# Mutating a minibinder against leucine-responsive regulatory protein

The starting design is a 64-residue minibinder that lays its fourth strand alongside a strand of the target, bacterial leucine-responsive regulatory protein. All structures and binding outcomes here are computed predictions, not assay measurements.

Target sequence: MEALSKTDKKILSLLQKDGRMSVAEIGRRVGLTASPCTDRIKRLESQGVITGYYARLSPTKLDAGLVVFVQVTLQRTAGDAFKTFTDAIELIPEVEECHLVSGEFDFLVKARVKDMTHYKDLLAGSLLQLPNVQESKSYPVMESVVQRSGIRL

Starting binder: MELIEETDLLDERGYRIIREVWEMQAPAPDSPDPDDLEDVTAIIIFTYNPNGNLVIISTRRYVN

Predicted complex (target, then binder):
């Protein structure tokens, strides 16, 4: 993979702040005309540096304002226990993130739900049914202090 | 899932601990058949601080 130029990083920074910024505006800000700017953006996409474009949504306005972090410890029984668990948790739409972590537990899960009633229903109906789970600890988020989007360039 | 037992304890510090015992079925470990279920017990513990806020939910599963 080619090293990113200063201009590439500026383009990426602009797109992270406004993914709908026109090529013309991006070119103006980075000192390129439209054709070379388009070529750079297409290269960044084809190289997988830009993986997609997405709308950022308000959880509060969509009645999904509660985040719960869940620490999960699996039973150490068989070599496929982790795959069986990850296949199952992938099907749970309220699960936003699931990470295999180092340390005293196995997976750190981020679930996004409407409220604690919804979370308790999710816990009883889905999370407790996950295969190979020995124990879990759920930490409802009381306040999000810092929540940045994007990668610093 | 079926709730079997629930207890409610207030400790000396003002923490409230609600412990629930549930019976349920879960996929049997080491079985390749996803329909092969075993009976398990789940313990769910809700811990509230003295201000009444839920601070943690802990679960543990075990075979009866």
């Amino acid at each position: 993979m080619e090293a990113l130029s200063k201009t590439d990083k500026k383009i990426l920074s602009l797109l992270q702040k406004d993914g709908r910024m026109s090529v013309a505006e991006i070119g103006r800000r980075v000192g390129l005309t439209a054709s070379p700017c388009t070529d750079r953006i297409k290269r960044l996409e084809s190289q997988g540096v830009i993986t997609g474009y997405y709308a950022r949504l308000s959880p509060t306005k969509l009645d999904a304002g509660l985040v719960v972090f869940v620490q999960v410890t699996l039973q150490r029984t068989a070599g496929d226990a982790f795959k069986t668990f990850t296949d199952a948790i992938e099907l749970i739409p309220e699960v936003e993130e699931c990470h295999l972590v180092s340390g005293e537990f196995d997976f750190l899960v981020k679930a996004r739900v409407k409220d604690m009633t919804h979370y308790k229903d999710l816990l009883a109906g889905s999370l407790l049914q996950l295969p190979n789970v020995q124990e879990s600890k759920s930490y409802p988020v009381m306040e999000s202090v810092v929540q940045r989007s994007g990668i610093r360039l | 899932m079926e709730l079997i037992e629930e207890t409610d304890l207030l400790d000396e510090r003002g923490y409230r601990i609600i412990r629930e015992v549930w019976e349920m079925q879960a996929p049997a470990p080491d079985s390749p058949d996803p329909d092969d279920l075993e009976d398990v017990t789940a313990i769910i513990i809700f811990t509230y601080n003295p201000n009444g806020n839920l601070v943690i939910i802990s679960t543990r599963r075990y075979v009866n």

Binder Ile57, Thr59 and Arg61 make backbone hydrogen bonds with target Ser138, Ser136 and Gln134, respectively, and binder Arg60 forms a salt bridge with target Glu135. Beside the paired strands, binder Met1, Met24 and Ile44 gather around Leu128 in a target helix.

1. The mutant has valine in place of Pro29, a binder loop residue that grazes target Asn132. Compared with the starting design, its predicted binding is better. Val29 rests against target Gln75 and Thr77, probably because its branched side chain reaches a surface that the proline ring cannot. It becomes the running best.

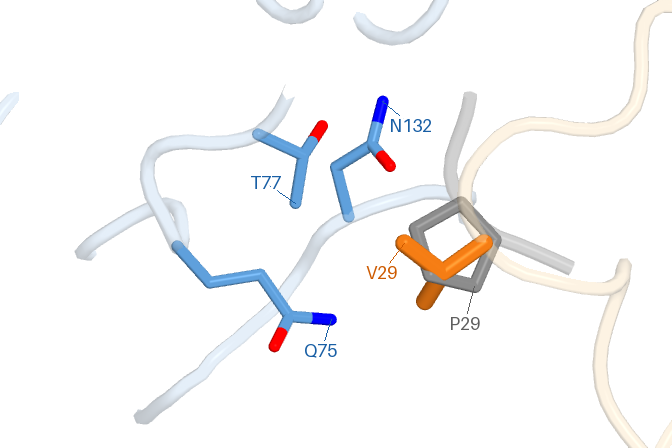
Valine (orange) in place of binder Pro29 (gray), with target Gln75, Thr77 and Asn132 in blue. These views use one predicted model apiece and draw its polar contacts as dashes; some don't hold up in repeat predictions, and the text doesn't count them.

2. Threonine goes in place of binder Val29, which contacts target Gln75 and Thr77. With it installed, the design is predicted to be an equivalent binder. Thr29 keeps only the contact with target Thr77. The two side chains are similarly branched, so shape may matter more than polarity here. Valine stays.

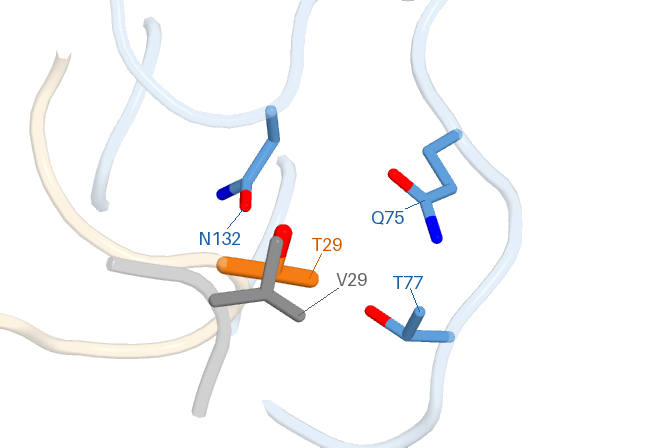
Threonine in place of binder Val29, with target Gln75, Thr77 and Asn132.

3. The mutation is leucine in place of Ile56, which lies on the binder's fourth strand against target Lys137 and Tyr139. The computed verdict is stabilizing for binding. Leu56 has the same partners, while binder Arg60 loses its salt bridge. Different branching may fit better, but the contacts do not explain the gain. Leucine is carried forward.

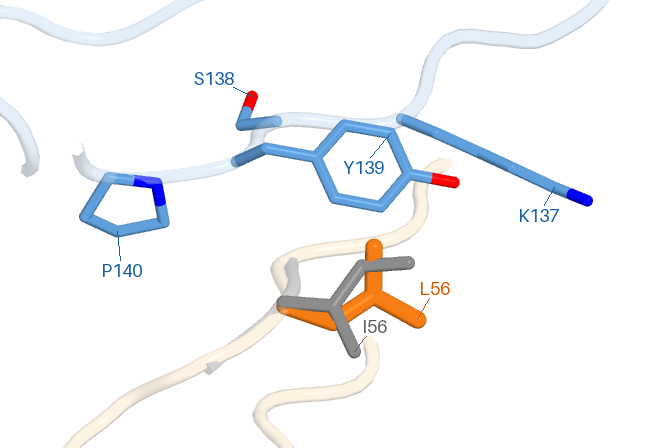
Leucine in place of binder Ile56, with target Lys137 through Pro140.

4. This mutant has methionine in place of Leu54, a binder loop residue touching target Met116. The model expects binding to hold. Met54 reaches both Met116 and Lys120 of the target, and binder Arg60 regains its salt bridge. One hydrophobic side chain seems to serve as well as the other, and the running best is unchanged.

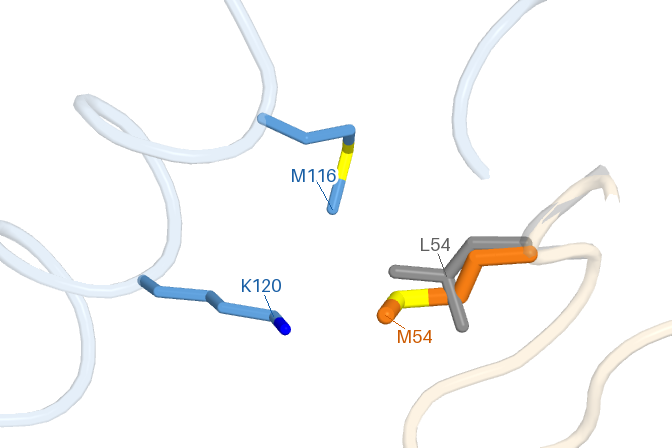
Methionine in place of binder Leu54, with target Met116 and Lys120.

5. The binder takes tyrosine in place of Phe46, aspartate in place of Leu54 and isoleucine in place of Val63. Phe46, on the third strand, contacts target Lys120; Leu54 contacts target Met116; Val63, on the fourth strand, has no lasting partner. Predicted binding goes down. Tyr46 keeps its partner, Ile63 finds none, and Asp54 moves to target Met142. Among other shifts, binder Leu56 loses target Lys137. Charge at a hydrophobic contact is a plausible cause, though this mutant cannot separate the mutations. None is kept.

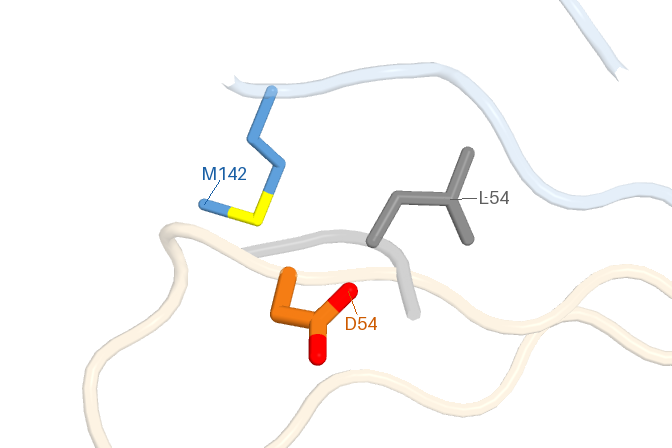
Aspartate in place of binder Leu54, with target Met142 and the previous binder overlaid on the new pose.

6. Valine goes in place of Ala42, on the binder's third strand and without a persistent target contact. Given this mutation, modelled binding rises. Val42 just brushes target Leu128, binder Ile44 loses its contact with that leucine, and the salt bridge from binder Arg60 returns. The extra bulk may adjust how the sheet sits. Val42 joins the running best.

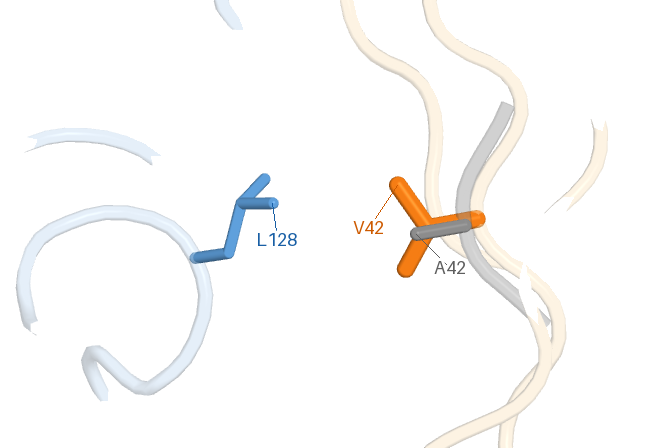
Valine in place of binder Ala42, with target Leu128.

7. This mutant carries only aspartate in place of binder Leu54, the neighbor of target Met116. Against the running best, its predicted binding is far worse. Asp54 again shifts to target Met142, and new packing of binder Val55 against target Met116 and binder Val42 against target Leu128 does not compensate. A carboxylate is costly to strip of water and probably suits this nonpolar spot poorly. Leucine stays.

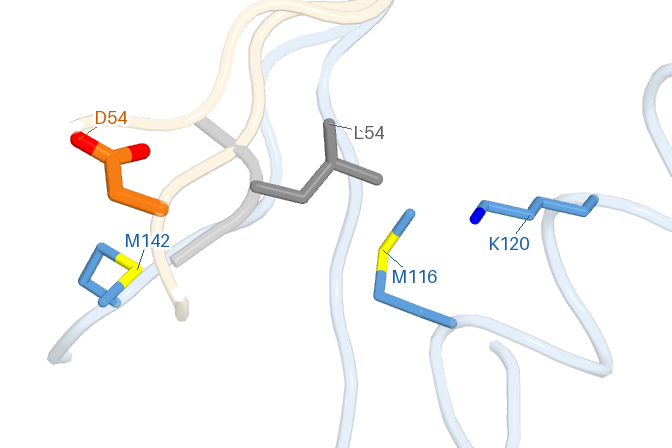
Aspartate in place of binder Leu54, with target Met116, Lys120 and Met142.

8. Alanine goes in place of Thr59, which from the binder's fourth strand touches target Leu128 and hydrogen-bonds to the backbone and side chain of target Ser136. With alanine installed, the design is expected to be an inferior binder. Ala59 retains only the backbone pairing, suggesting that threonine's hydroxyl and methyl help fasten the strand. Threonine is retained.

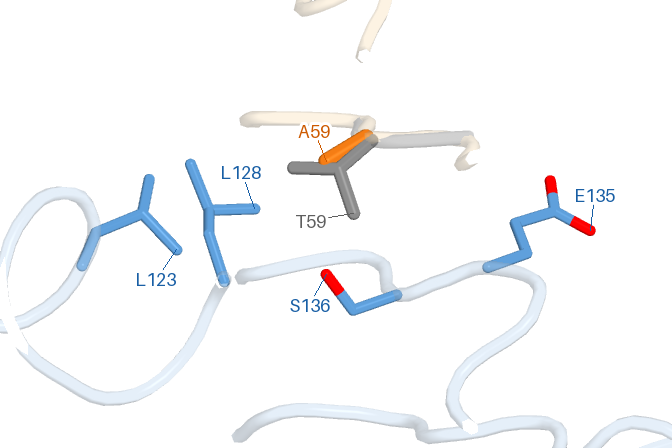
Alanine in place of binder Thr59, with target Leu123, Leu128, Glu135 and Ser136.

9. The binder receives glycine in place of Asp30, leucine in place of Pro34 and lysine in place of Leu37. Loop residue Asp30 skims target Ala78 and Asn132, while Pro34 in the loop and Leu37 on the third strand have no stable target contacts. The predicted effect on binding is stabilizing. The Gly30 backbone hydrogen-bonds to target Asn132, Leu34 settles against target Pro131, and Lys37 remains unengaged. Glycine's flexibility and leucine's hydrophobic surface could each help, but neither is isolated. All three mutations are carried forward.

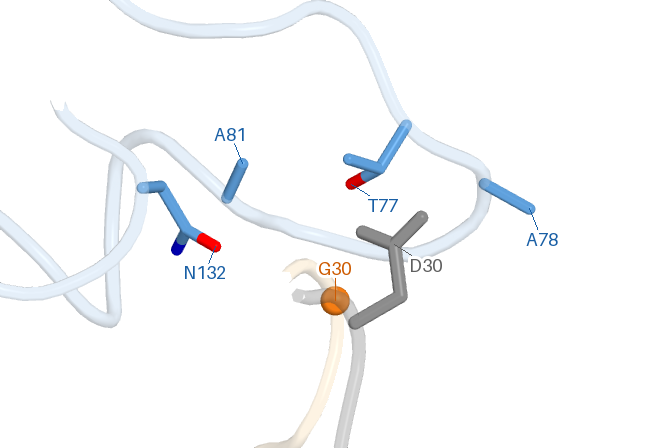
Glycine in place of binder Asp30, with target Thr77, Ala78, Ala81 and Asn132.

10. The mutation is glutamate in place of Ala26, on the binder's second strand and in light contact with target Gln129. The model expects binding to fall sharply. Glu26 finds no steady partner, and binder Met1, Met24 and Pro27 lose target Ala124, Leu128 and Pro131, respectively. The longer, charged side chain probably unseats this patch. Alanine stays.

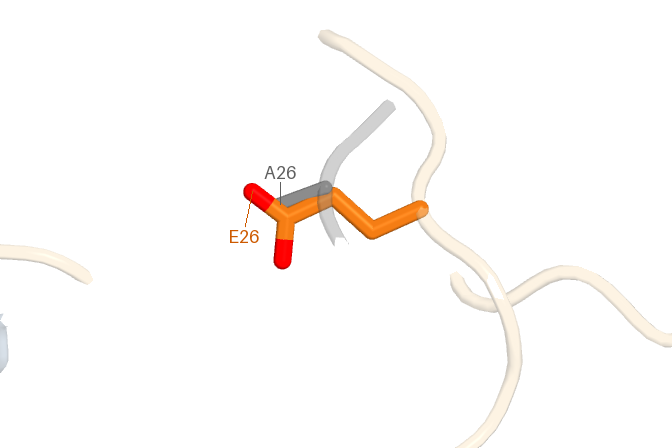
Glutamate in place of binder Ala26, with the previous binder overlaid on the new pose.

11. Tyrosine goes in place of Ser31, a binder loop residue that grazes target Thr84. Computed binding goes down steeply. Tyr31 makes no lasting target contact, and binder Pro27 and Leu34 both come away from target Pro131. The bulky ring may disturb the loop's shape. The running best stands.

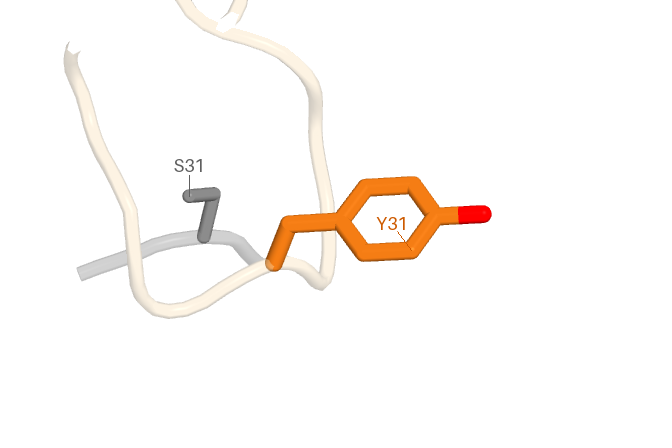
Tyrosine in place of binder Ser31, with no target residue near enough to draw.

12. This mutant has glutamate in place of Met24, which leans on target Leu128 from the binder's second strand. Predicted binding drops by a large margin. Glu24 does not engage the target, binder Met1 loses target Ala124 and Leu128, and binder Pro27 loses target Pro131. A charge here likely breaks up the hydrophobic cluster. Methionine is kept.

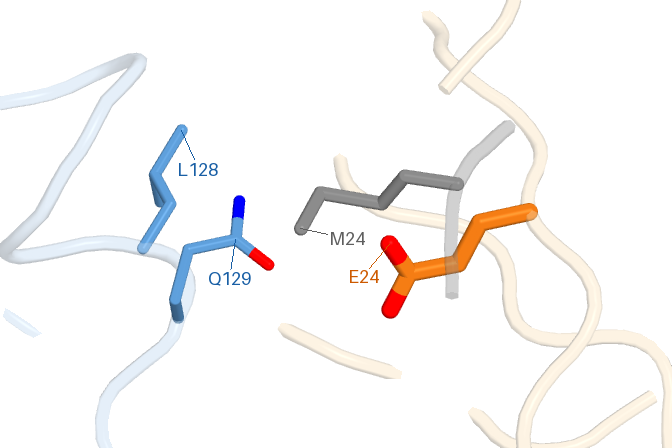
Glutamate in place of binder Met24, with target Leu128 and Gln129.

13. Valine goes in place of binder Leu54, beside target Met116. Against the running best, modelled binding is equivalent. Val54 preserves the contact. With methionine also tolerated and aspartate not, the position appears to need nonpolar character more than a particular size. Leucine remains.

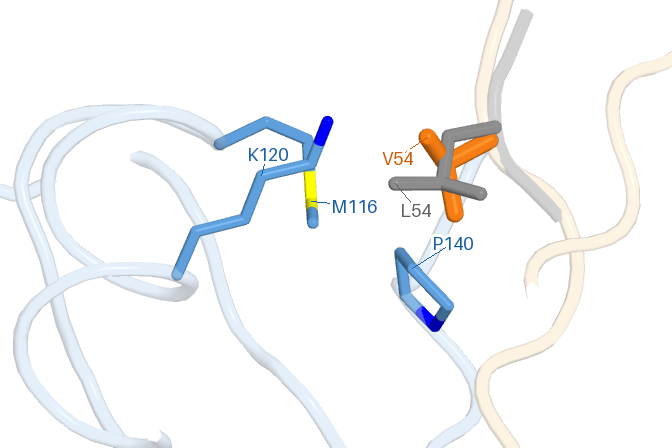
Valine in place of binder Leu54, with target Met116, Lys120 and Pro140.

14. The mutation is isoleucine in place of binder Ser31, which lightly touches target Thr84. With it installed, the design is predicted to be an inferior binder. Ile31 has no steady target partner, and the contacts show no clear cause. Together with the tyrosine result, this suggests that the loop prefers a small or more polar residue. Serine stays.

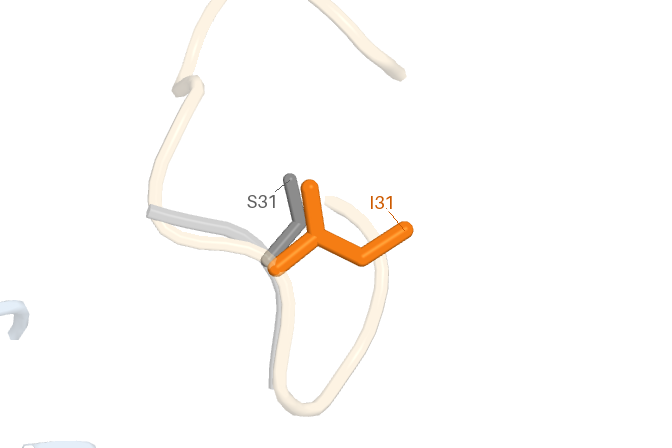
Isoleucine in place of binder Ser31, with no target residue in drawing range.

15. This mutant has isoleucine in place of Ala28, a binder loop residue that skims target Asn132. The computed verdict is neutral for binding. Ile28 makes the same glancing contact, so its added bulk probably buries little target surface. The running best is unchanged.

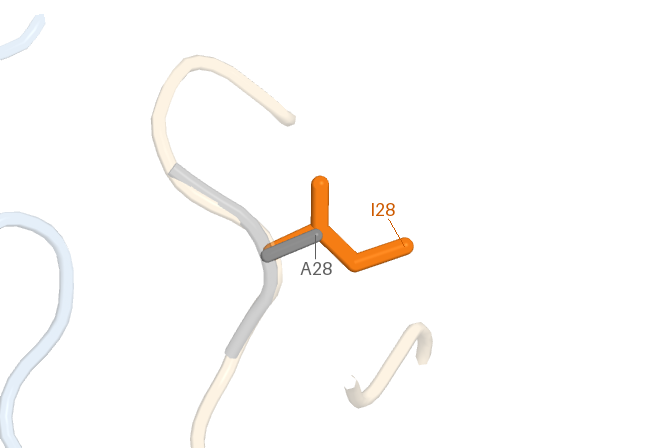
Isoleucine in place of binder Ala28, with no target residue close enough to show.

16. Isoleucine goes in place of Arg61, which on the binder's fourth strand pairs with target Gln134 and hydrogen-bonds to the backbone of target Leu128 and Leu130. The model expects binding to hold. Ile61 keeps the strand pairing and trades the other bonds for contact with target Val133, while binder Thr59 gains target Leu123. Nonpolar packing may offset the lost polar bonds. Arginine is retained.

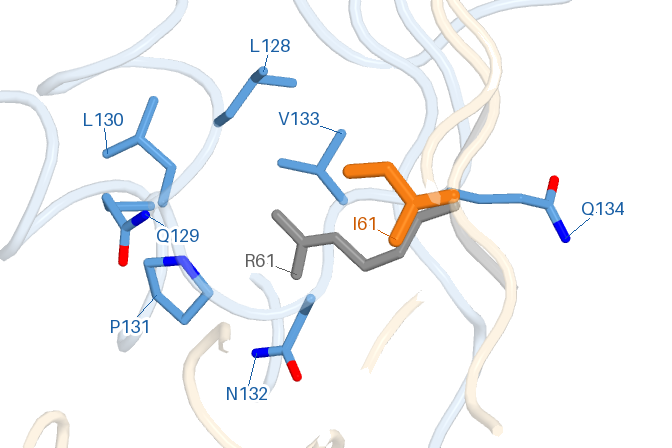
Isoleucine in place of binder Arg61, with target Leu128 through Gln134.

The overall best is mutant 9, which differs from the start by Val29, Gly30, Leu34, Lys37, Val42 and Leu56. Its predicted binding is far better than the starting design's, and its interface is modelled with confidence.

Final binder: MELIEETDLLDERGYRIIREVWEMQAPAVGSPDLDDKEDVTVIIIFTYNPNGNLVLISTRRYVN

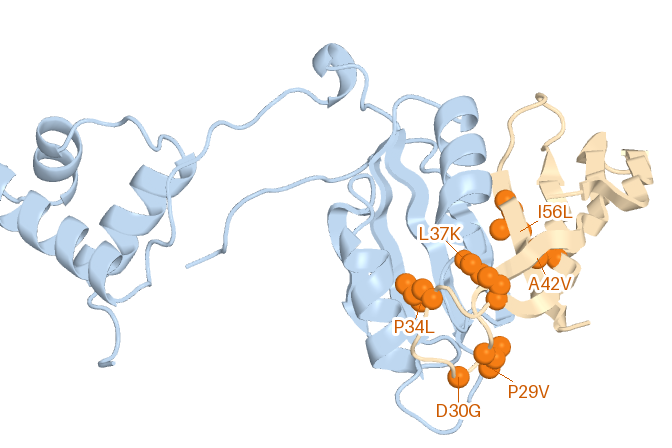
The final complex, with the target pale blue, the binder pale orange and side chains that differ from the start as orange spheres.

The predictions favor a binder strand paired with target Gln134 through Ser138. On that strand, leucine at 56 suits target Lys137 and Tyr139, threonine at 59 links target Ser136 and Leu128, and Arg60 meets target Glu135. Binder position 61 accepts arginine or isoleucine, with the backbone pairing intact.

Around the strand, they favor hydrophobic binder residues: methionine at 24 and valine at 42 near target Leu128, and leucine, methionine or valine at 54 against target Met116. The preferred binder loop has valine or threonine at 29 beside target Thr77, plus Gly30 and Leu34, tested only together with Lys37, at target Asn132 and Pro131. The predictions argue against acidic side chains at binder positions 24, 26 and 54, bulky ones at 31, and trimming 59 to alanine.